Substitutions in a nanobody against a SIMPL domain-containing protein

The target is a SIMPL domain-containing protein from Rhodobacterales.

Target sequence: MWRVAVLAILVGIGLTARASAQDTPRLISVTGEGQVEVAPDMAIITLGVTHEAKNAQDAMAEVSKAVTGILTRLGETGIENRDIQTSRFSLNPVWSNRNSSNGNRAEITGFSASNAVSVRVRDLSVLGAVLTQVVQDGANDFNGLQFALQDPEPLMETARTRAVQDAMAKAQQMAAAAGVTLGAVQSIAEHSGRNQPVMMERAMMSDSSIPIAEGEVSISASVSMEFAIEN

Starting nanobody, numbered sequentially along the chain: QVQLQESGGGLVQPGGSLRLSCAASGGSLDNYVMSWVRQAPGEGREWVSSIFWLIAHTFYADSVKGRFTIARDNVKNTLYLLMDSLKSDDTAVYYCAKGRMLMPGLSADHWGQGTQVTVSS

Folding the sequences together gives this model.
Amino acid sequence: MWRVAVLAILVGIGLTARASAQDTPRLISVTGEGQVEVAPDMAIITLGVTHEAKNAQDAMAEVSKAVTGILTRLGETGIENRDIQTSRFSLNPVWSNRNSSNGNRAEITGFSASNAVSVRVRDLSVLGAVLTQVVQDGANDFNGLQFALQDPEPLMETARTRAVQDAMAKAQQMAAAAGVTLGAVQSIAEHSGRNQPVMMERAMMSDSSIPIAEGEVSISASVSMEFAIEN
Amino acid sequence: QVQLQESGGGLVQPGGSLRLSCAASGGSLDNYVMSWVRQAPGEGREWVSSIFWLIAHTFYADSVKGRFTIARDNVKNTLYLLMDSLKSDDTAVYYCAKGRMLMPGLSADHWGQGTQVTVSS
Repeated sequence: MWRVAVLAILVGIGLTARASAQDTPRLISVTGEGQVEVAPDMAIITLGVTHEAKNAQDAMAEVSKAVTGILTRLGETGIENRDIQTSRFSLNPVWSNRNSSNGNRAEITGFSASNAVSVRVRDLSVLGAVLTQVVQDGANDFNGLQFALQDPEPLMETARTRAVQDAMAKAQQMAAAAGVTLGAVQSIAEHSGRNQPVMMERAMMSDSSIPIAEGEVSISASVSMEFAIEN
Repeated sequence: QVQLQESGGGLVQPGGSLRLSCAASGGSLDNYVMSWVRQAPGEGREWVSSIFWLIAHTFYADSVKGRFTIARDNVKNTLYLLMDSLKSDDTAVYYCAKGRMLMPGLSADHWGQGTQVTVSS
């Protein structure tokens, strides 16, 4: 009985040739920063409705009534539905005092229902009026207010351009100081964690002697660039 | 840590005025509501006034509208309550509060020690 195992020797071309690796490339590496400051033109308000009652249905009903009134008033103020977002209802029991003086047991004494409404206010001149109306309609929990830009992309483009220009200026300075010639760009990498619009931070610290208008938005970009060195 | 320190309370005749101050330390107030809450002897706490710190937008209880003014100094991190046309039923301990609640603000993240206001003839 003939049994010949023919072992086919596979000579993989991928195991032989390796692109010639160059020794350490001669590079100047820099980080460039760009920043644009501008007045905001929009606010995002997040407000909650929270109500407690002895039974869950009453707590939920009060929250539902308040949210309905808030949505109606926002529409009457001219805020479009696309600029309004609501959360799901949240319903949680309310427990007796944890250090209970009426025994060693925690007991449910009621229920707390809540819902949140997030509103984009594209006309800052009505921001105060919007706040007053939603509070009158039952918003009783303030989750946040952020100033923002309706269209940040053109300013982000400007910030990126400034970051690249800053990196190029730094690289030229370093090349000149080292007595070498700055060569071609070898790589550009943007730092993704720095491309978000950021509210102006300086007023919150209040350590500067320079008075600055409240509410400016700072958009920043950061890039890393590598340049060849030429002699 | 956050600390709230009230001052400016005292004895005053009906129709008089007082200015309360609350110095805040230990962090930014920008995303907070600052409030004045008062408590008369033997009674529960009563919300008086609130301000959205970042934009200085103000709210008042009906009992004090037109008589009291809430204000803030963002540089000094100080909250104020200017009280005019004081009545005997304004007699209470006045508390400064930092938090997120706007309605009769009986819940806050931080409370001051309080300052006594007494309106008596």

All structures and changes in binding here are computed predictions, not measurements.

What does p.Phe59Ile do in CDR2 of the starting nanobody?

Result: The mutant ranks about level with the start, which remains the template, the best design so far. Isoleucine lies against target helix residues Thr132 and Val135 just as phenylalanine does, so the aromatic ring appears dispensable.

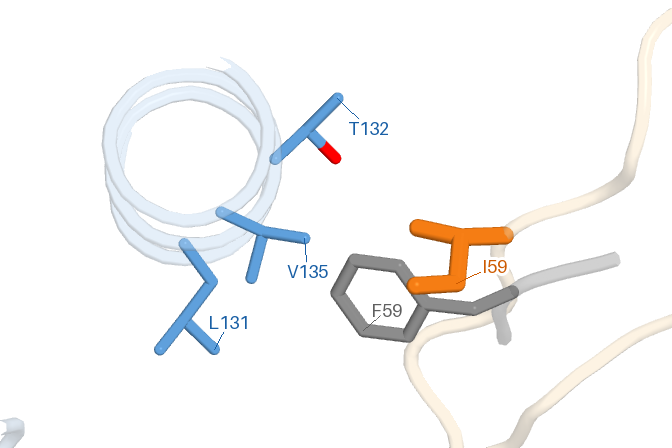
The p.Phe59Ile site, with the old side chain gray, the new one orange, and target Leu131, Thr132 and Val135 blue. These views use one predicted model apiece and draw its polar contacts as dashes; the description keeps to bonds found in a majority of the models.

How does p.Tyr32Leu/p.Leu54Lys fare?

Result: It brings a predicted gain and becomes the template. Binder residue 32, in CDR1, only grazes target Phe142 before and after. In CDR2, Leu54 rests on target strand residues Leu145 and Phe147. With the pose shifted, Lys54 keeps the Phe147 contact and hydrogen-bonds to the Leu145 backbone. Lysine may suit this spot because it combines a hydrocarbon stem with a polar tip.

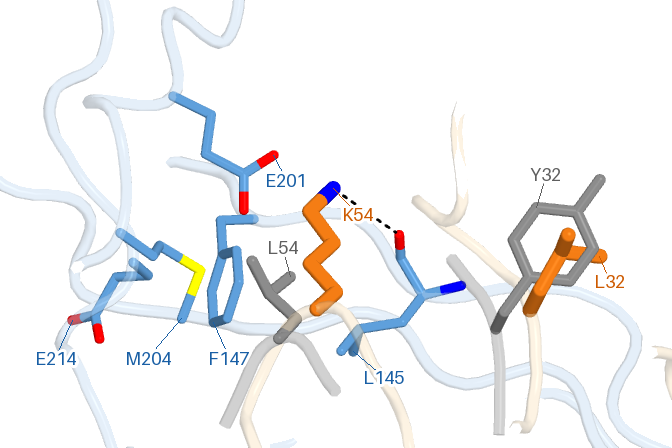
The p.Tyr32Leu/p.Leu54Lys sites, with target Leu145, Phe147 and Glu201.

What follows from p.Lys54Leu/p.Met101Lys?

Result: This mutant ranks lower. The pose shifts, and binder Leu54, unable to make lysine's hydrogen bond, merely brushes target Leu145, Phe147 and Met200. In CDR3, Lys101 loses most of methionine's contact with target Asn140 and Asp141, while the neighboring Arg100 loses its salt bridge to Asp141. Either substitution could be responsible.

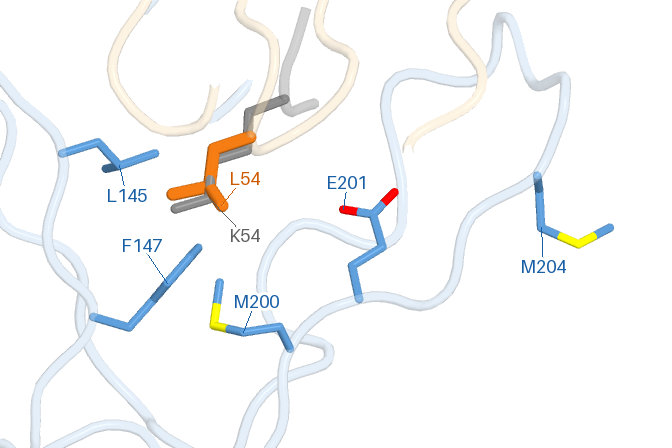
The p.Lys54Leu site beside target Leu145, Phe147 and Met200.

Does p.Leu32Tyr matter on its own?

Result: The ranking hardly moves, and the template keeps Leu32. Although the pose shifts, either side chain only skims target Phe142. This points to binder Lys54 as the source of the earlier predicted gain.

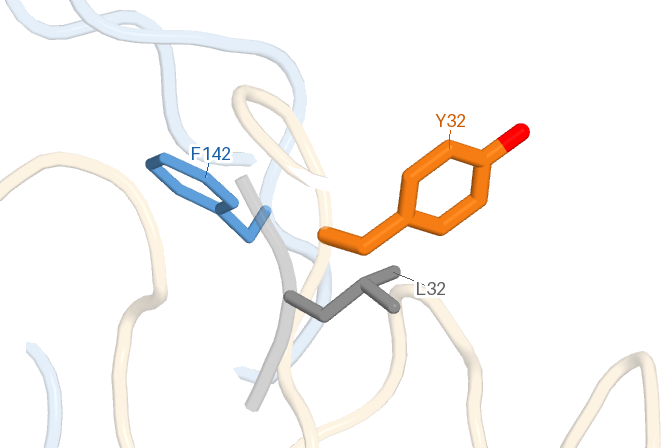
The p.Leu32Tyr site with target Phe142.

What happens with p.Lys54Ser/p.His57Arg?

Result: A large loss is predicted. In the template, His57 sits against target Gly128 and Leu131, hydrogen-bonding to the Gly128 backbone and to Thr132. Arginine may fit that helix poorly, and serine may be too short to replace binder Lys54. The mutant cannot be placed reliably, so both explanations are conjecture.

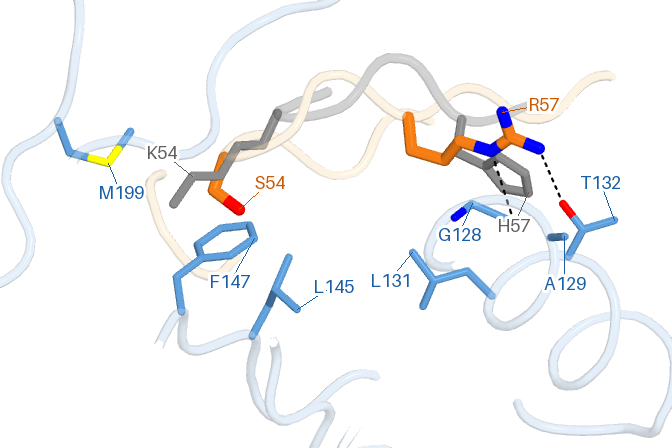
The p.Lys54Ser/p.His57Arg sites, with target Gly128, Thr132, Leu145 and Phe147.

What is the effect of p.Arg100Leu in CDR3?

Result: The mutant ranks far lower. The template's Arg100 forms a salt bridge with target Asp141, and its backbone hydrogen-bonds to that of target Phe142. Leucine cannot supply the charge, which may be why no dependable pose emerges.

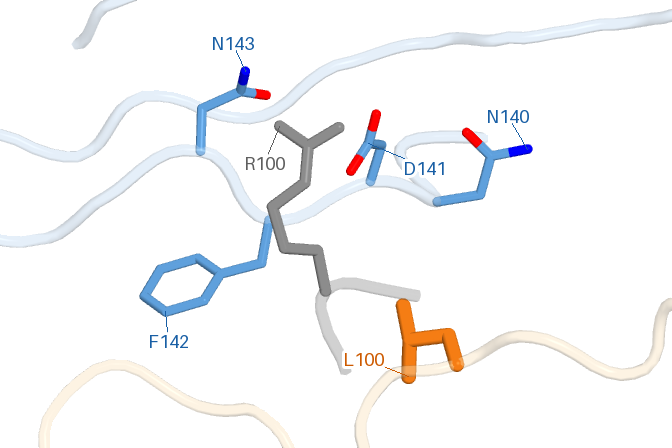
The p.Arg100Leu mutant laid onto the template's pose, near target Asp141, Phe142 and Asn143.

How does p.Lys54Ser/p.His57Phe compare with the template?

Result: The predicted loss is large, and the binder's placement is uncertain. Phenylalanine keeps a ring but lacks the nitrogens that let histidine hydrogen-bond to the target helix. Since both substitutions at binder position 57 come with Ser54, their own cost is unknown.

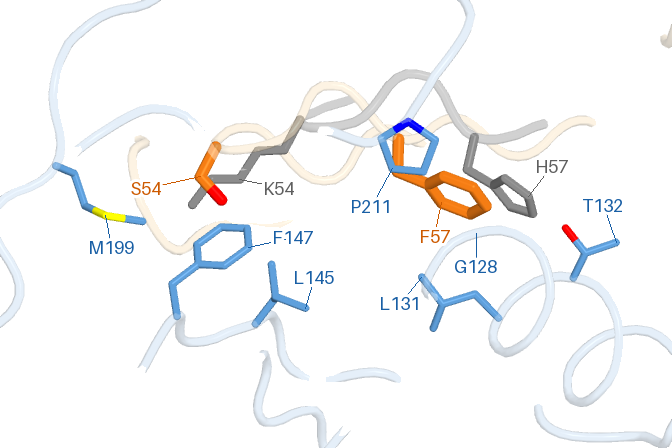
The p.Lys54Ser/p.His57Phe sites, with target Gly128, Thr132, Leu145 and Phe147.

What about p.Arg100Lys?

Result: It ranks far lower. Lysine retains the positive charge yet holds no stable contact with the target. Charge alone therefore seems insufficient, and pairing with target Asp141 may require the reach and multiple hydrogen-bond donors of arginine's flat guanidinium group.

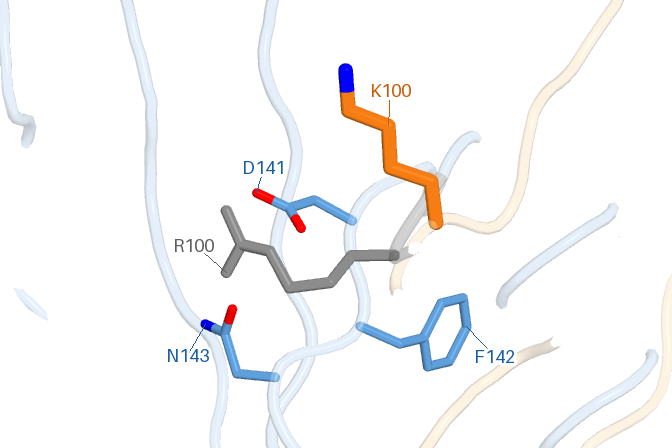
The p.Arg100Lys site, with target Asp141, Phe142 and Asn143.

Where does p.Phe52Ile, in CDR2, place the design?

Result: The mutant ranks higher and becomes the template. Isoleucine meets the same hydrophobic target pair as phenylalanine, Leu131 and Phe142. Elsewhere, binder Leu102 gains contact with target Phe142 and binder Leu106 with target Asp141, while binder Phe59 leaves target Thr132. The smaller side chain may let CDR3 settle more closely.

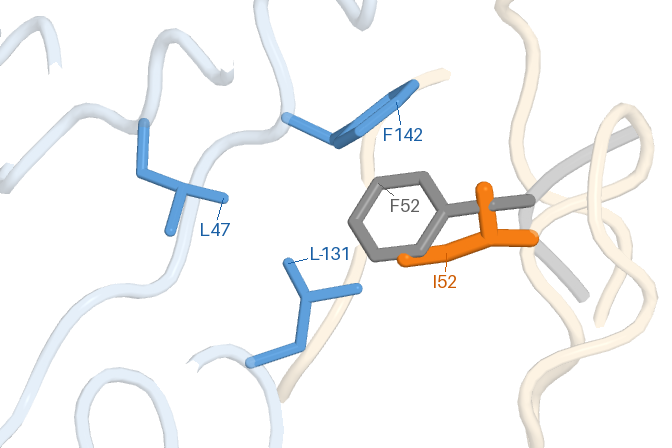
The p.Phe52Ile site among target Leu47, Leu131 and Phe142.

What does p.Leu32Tyr do in this template?

Result: There is essentially no predicted change, so Leu32 stays. Tyrosine has no lasting target contact, and leucine has only a glancing one with target Phe142. Other contacts rearrange, and binder Asn31 loses its hydrogen bond to the target Leu145 backbone at no evident net cost.

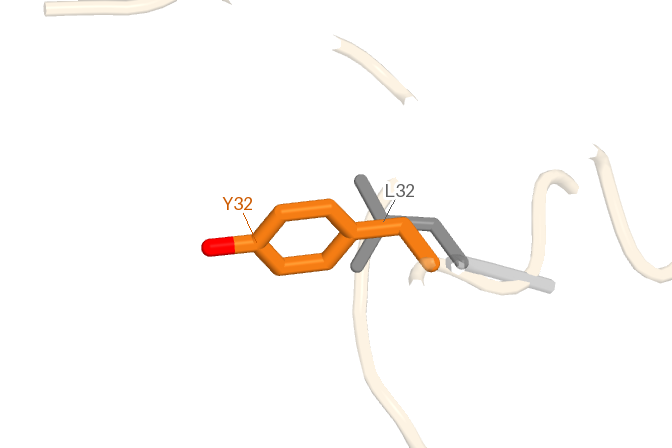
The p.Leu32Tyr site, with no target residue near enough to draw.

What comes of p.Lys54Ser/p.Ile55Thr?

Result: The pair gives a large predicted loss. In this template, Lys54 adds a salt bridge with target Glu201 to its other contacts, and Ile55 covers target Leu145 and Phe147. In the mutant's shifted pose, Ser54 scarcely reaches Glu201, and Thr55 lies against target Ile212 instead. Losing hold of the Leu145 strand probably explains the drop, though the two substitutions cannot be separated.

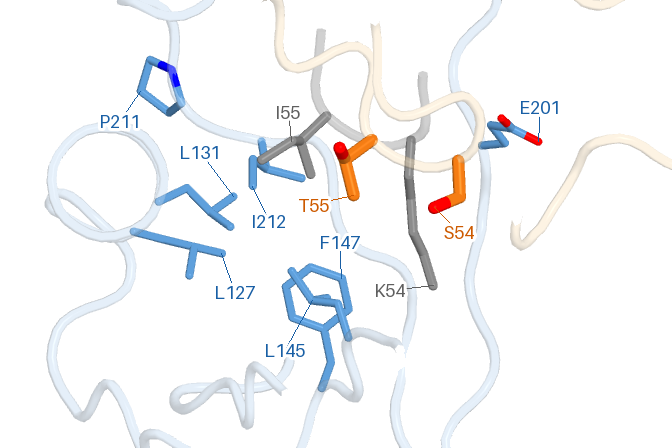
The p.Lys54Ser/p.Ile55Thr sites, with target Leu145, Phe147, Glu201 and Ile212.

How does p.Ile55Val/p.Leu106Phe rank?

Result: It is about even with the template, which is retained. Binder Val55 preserves the hydrophobic contacts with target Leu145 and Phe147 and adds Ile212. In CDR3, Phe106 gives up leucine's contacts with target Asn140 and Asp141, suggesting that these are minor or offset by gains elsewhere.

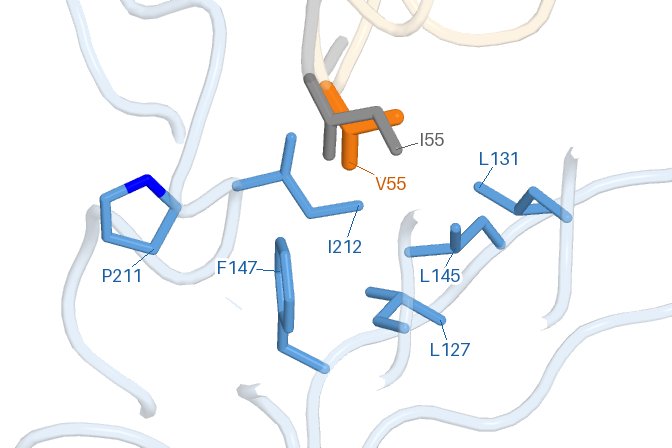
The p.Ile55Val site, with target Leu145, Phe147 and Ile212.

What is predicted for p.Asn31Arg/p.Arg100Ser?

Result: This mutant ranks far lower. The binder adopts a different pose, in which Arg31 of CDR1 takes over Arg100's salt bridge with target Asp141 and its backbone bond with target Phe142. Asn31's bond to target Leu145 is gone, and binder Ser100 hydrogen-bonds to the backbone of target Val135. An arginine supplied from this other loop apparently cannot make up for the original arrangement.

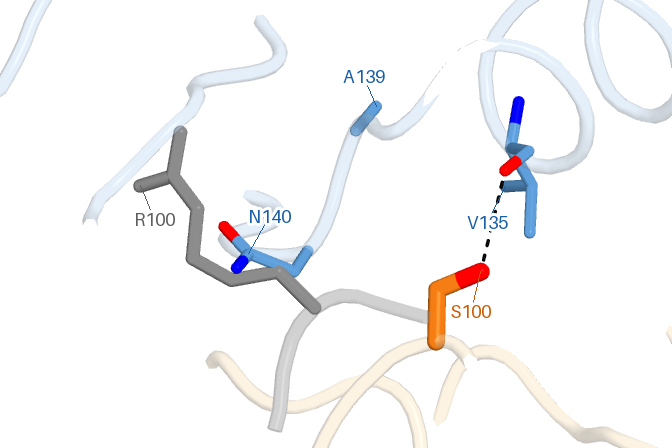
The p.Arg100Ser site, with the old binder laid onto the new pose, near target Val135, Ala139 and Asn140.

Does p.Ile52Leu alter the ranking?

Result: The ranking is practically unchanged, and the template keeps Ile52. Leucine also nestles against target Leu131 and Phe142, with some reshuffling of CDR3 contacts. Either medium-sized aliphatic side chain seems to suit this patch.

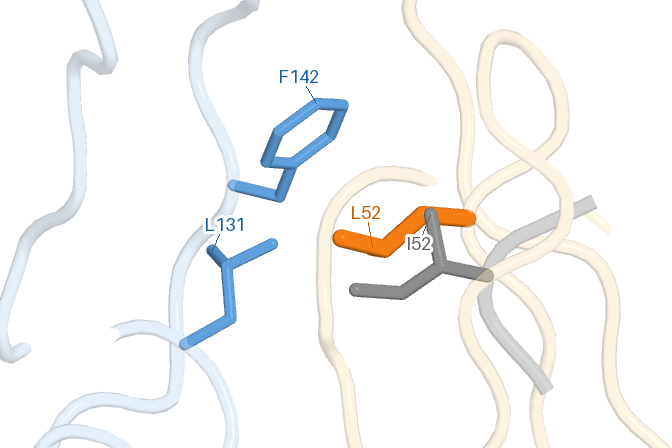
The p.Ile52Leu site, with target Leu131 and Phe142.

How does the design respond to p.Asn31Tyr/p.Ile52Thr?

Result: It suffers a large predicted loss. No trustworthy pose is available, so contacts cannot explain why. Threonine may be too small and polar for target Leu131 and Phe142, or tyrosine too bulky where binder Asn31 meets the target Leu145 backbone.

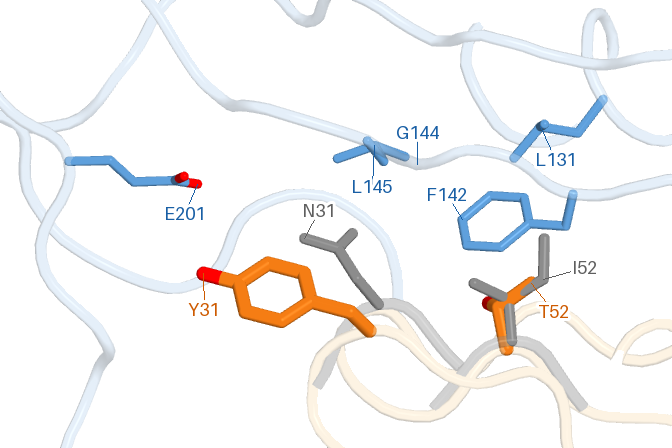
The p.Asn31Tyr/p.Ile52Thr mutant laid onto the template's pose, with target Leu131, Phe142 and Leu145.

Which design comes out best overall?

The template carrying p.Tyr32Leu/p.Phe52Ile/p.Leu54Lys does. It ranks far higher than the start, and its interface is predicted with moderate confidence.

Final sequence: QVQLQESGGGLVQPGGSLRLSCAASGGSLDNLVMSWVRQAPGEGREWVSSIIWKIAHTFYADSVKGRFTIARDNVKNTLYLLMDSLKSDDTAVYYCAKGRMLMPGLSADHWGQGTQVTVSS

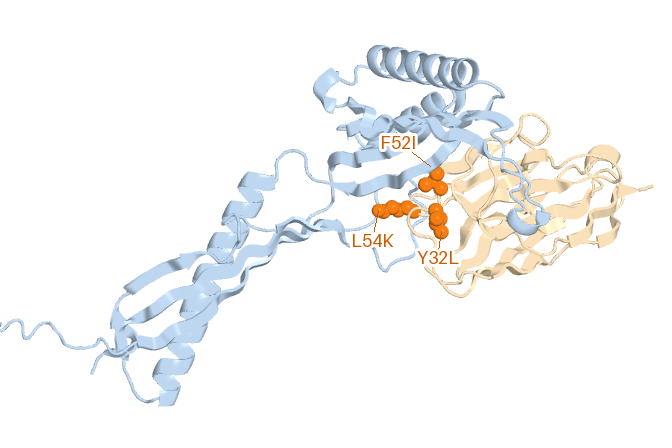
The whole final complex, with the target pale blue, the binder pale orange, and the side chains from p.Tyr32Leu/p.Phe52Ile/p.Leu54Lys as orange spheres.

What does this target want from a binder?

The predictions favor arginine at binder position 100, facing target Asp141, and lysine at 54, reaching target Leu145, Phe147 and Glu201. At binder position 52 they prefer isoleucine or leucine to phenylalanine against target Leu131 and Phe142. Paired substitutions suggest, less firmly, keeping isoleucine or valine at binder position 55 for the hydrophobic strand residues and histidine at 57 for hydrogen bonds to the helix. Binder positions 32, 59 and 106 appear to tolerate the alternatives tried.

The predictions argue against replacing binder Arg100, even with lysine, and against small polar side chains at binder positions 52, 54 and 55, although those appear only in double mutants.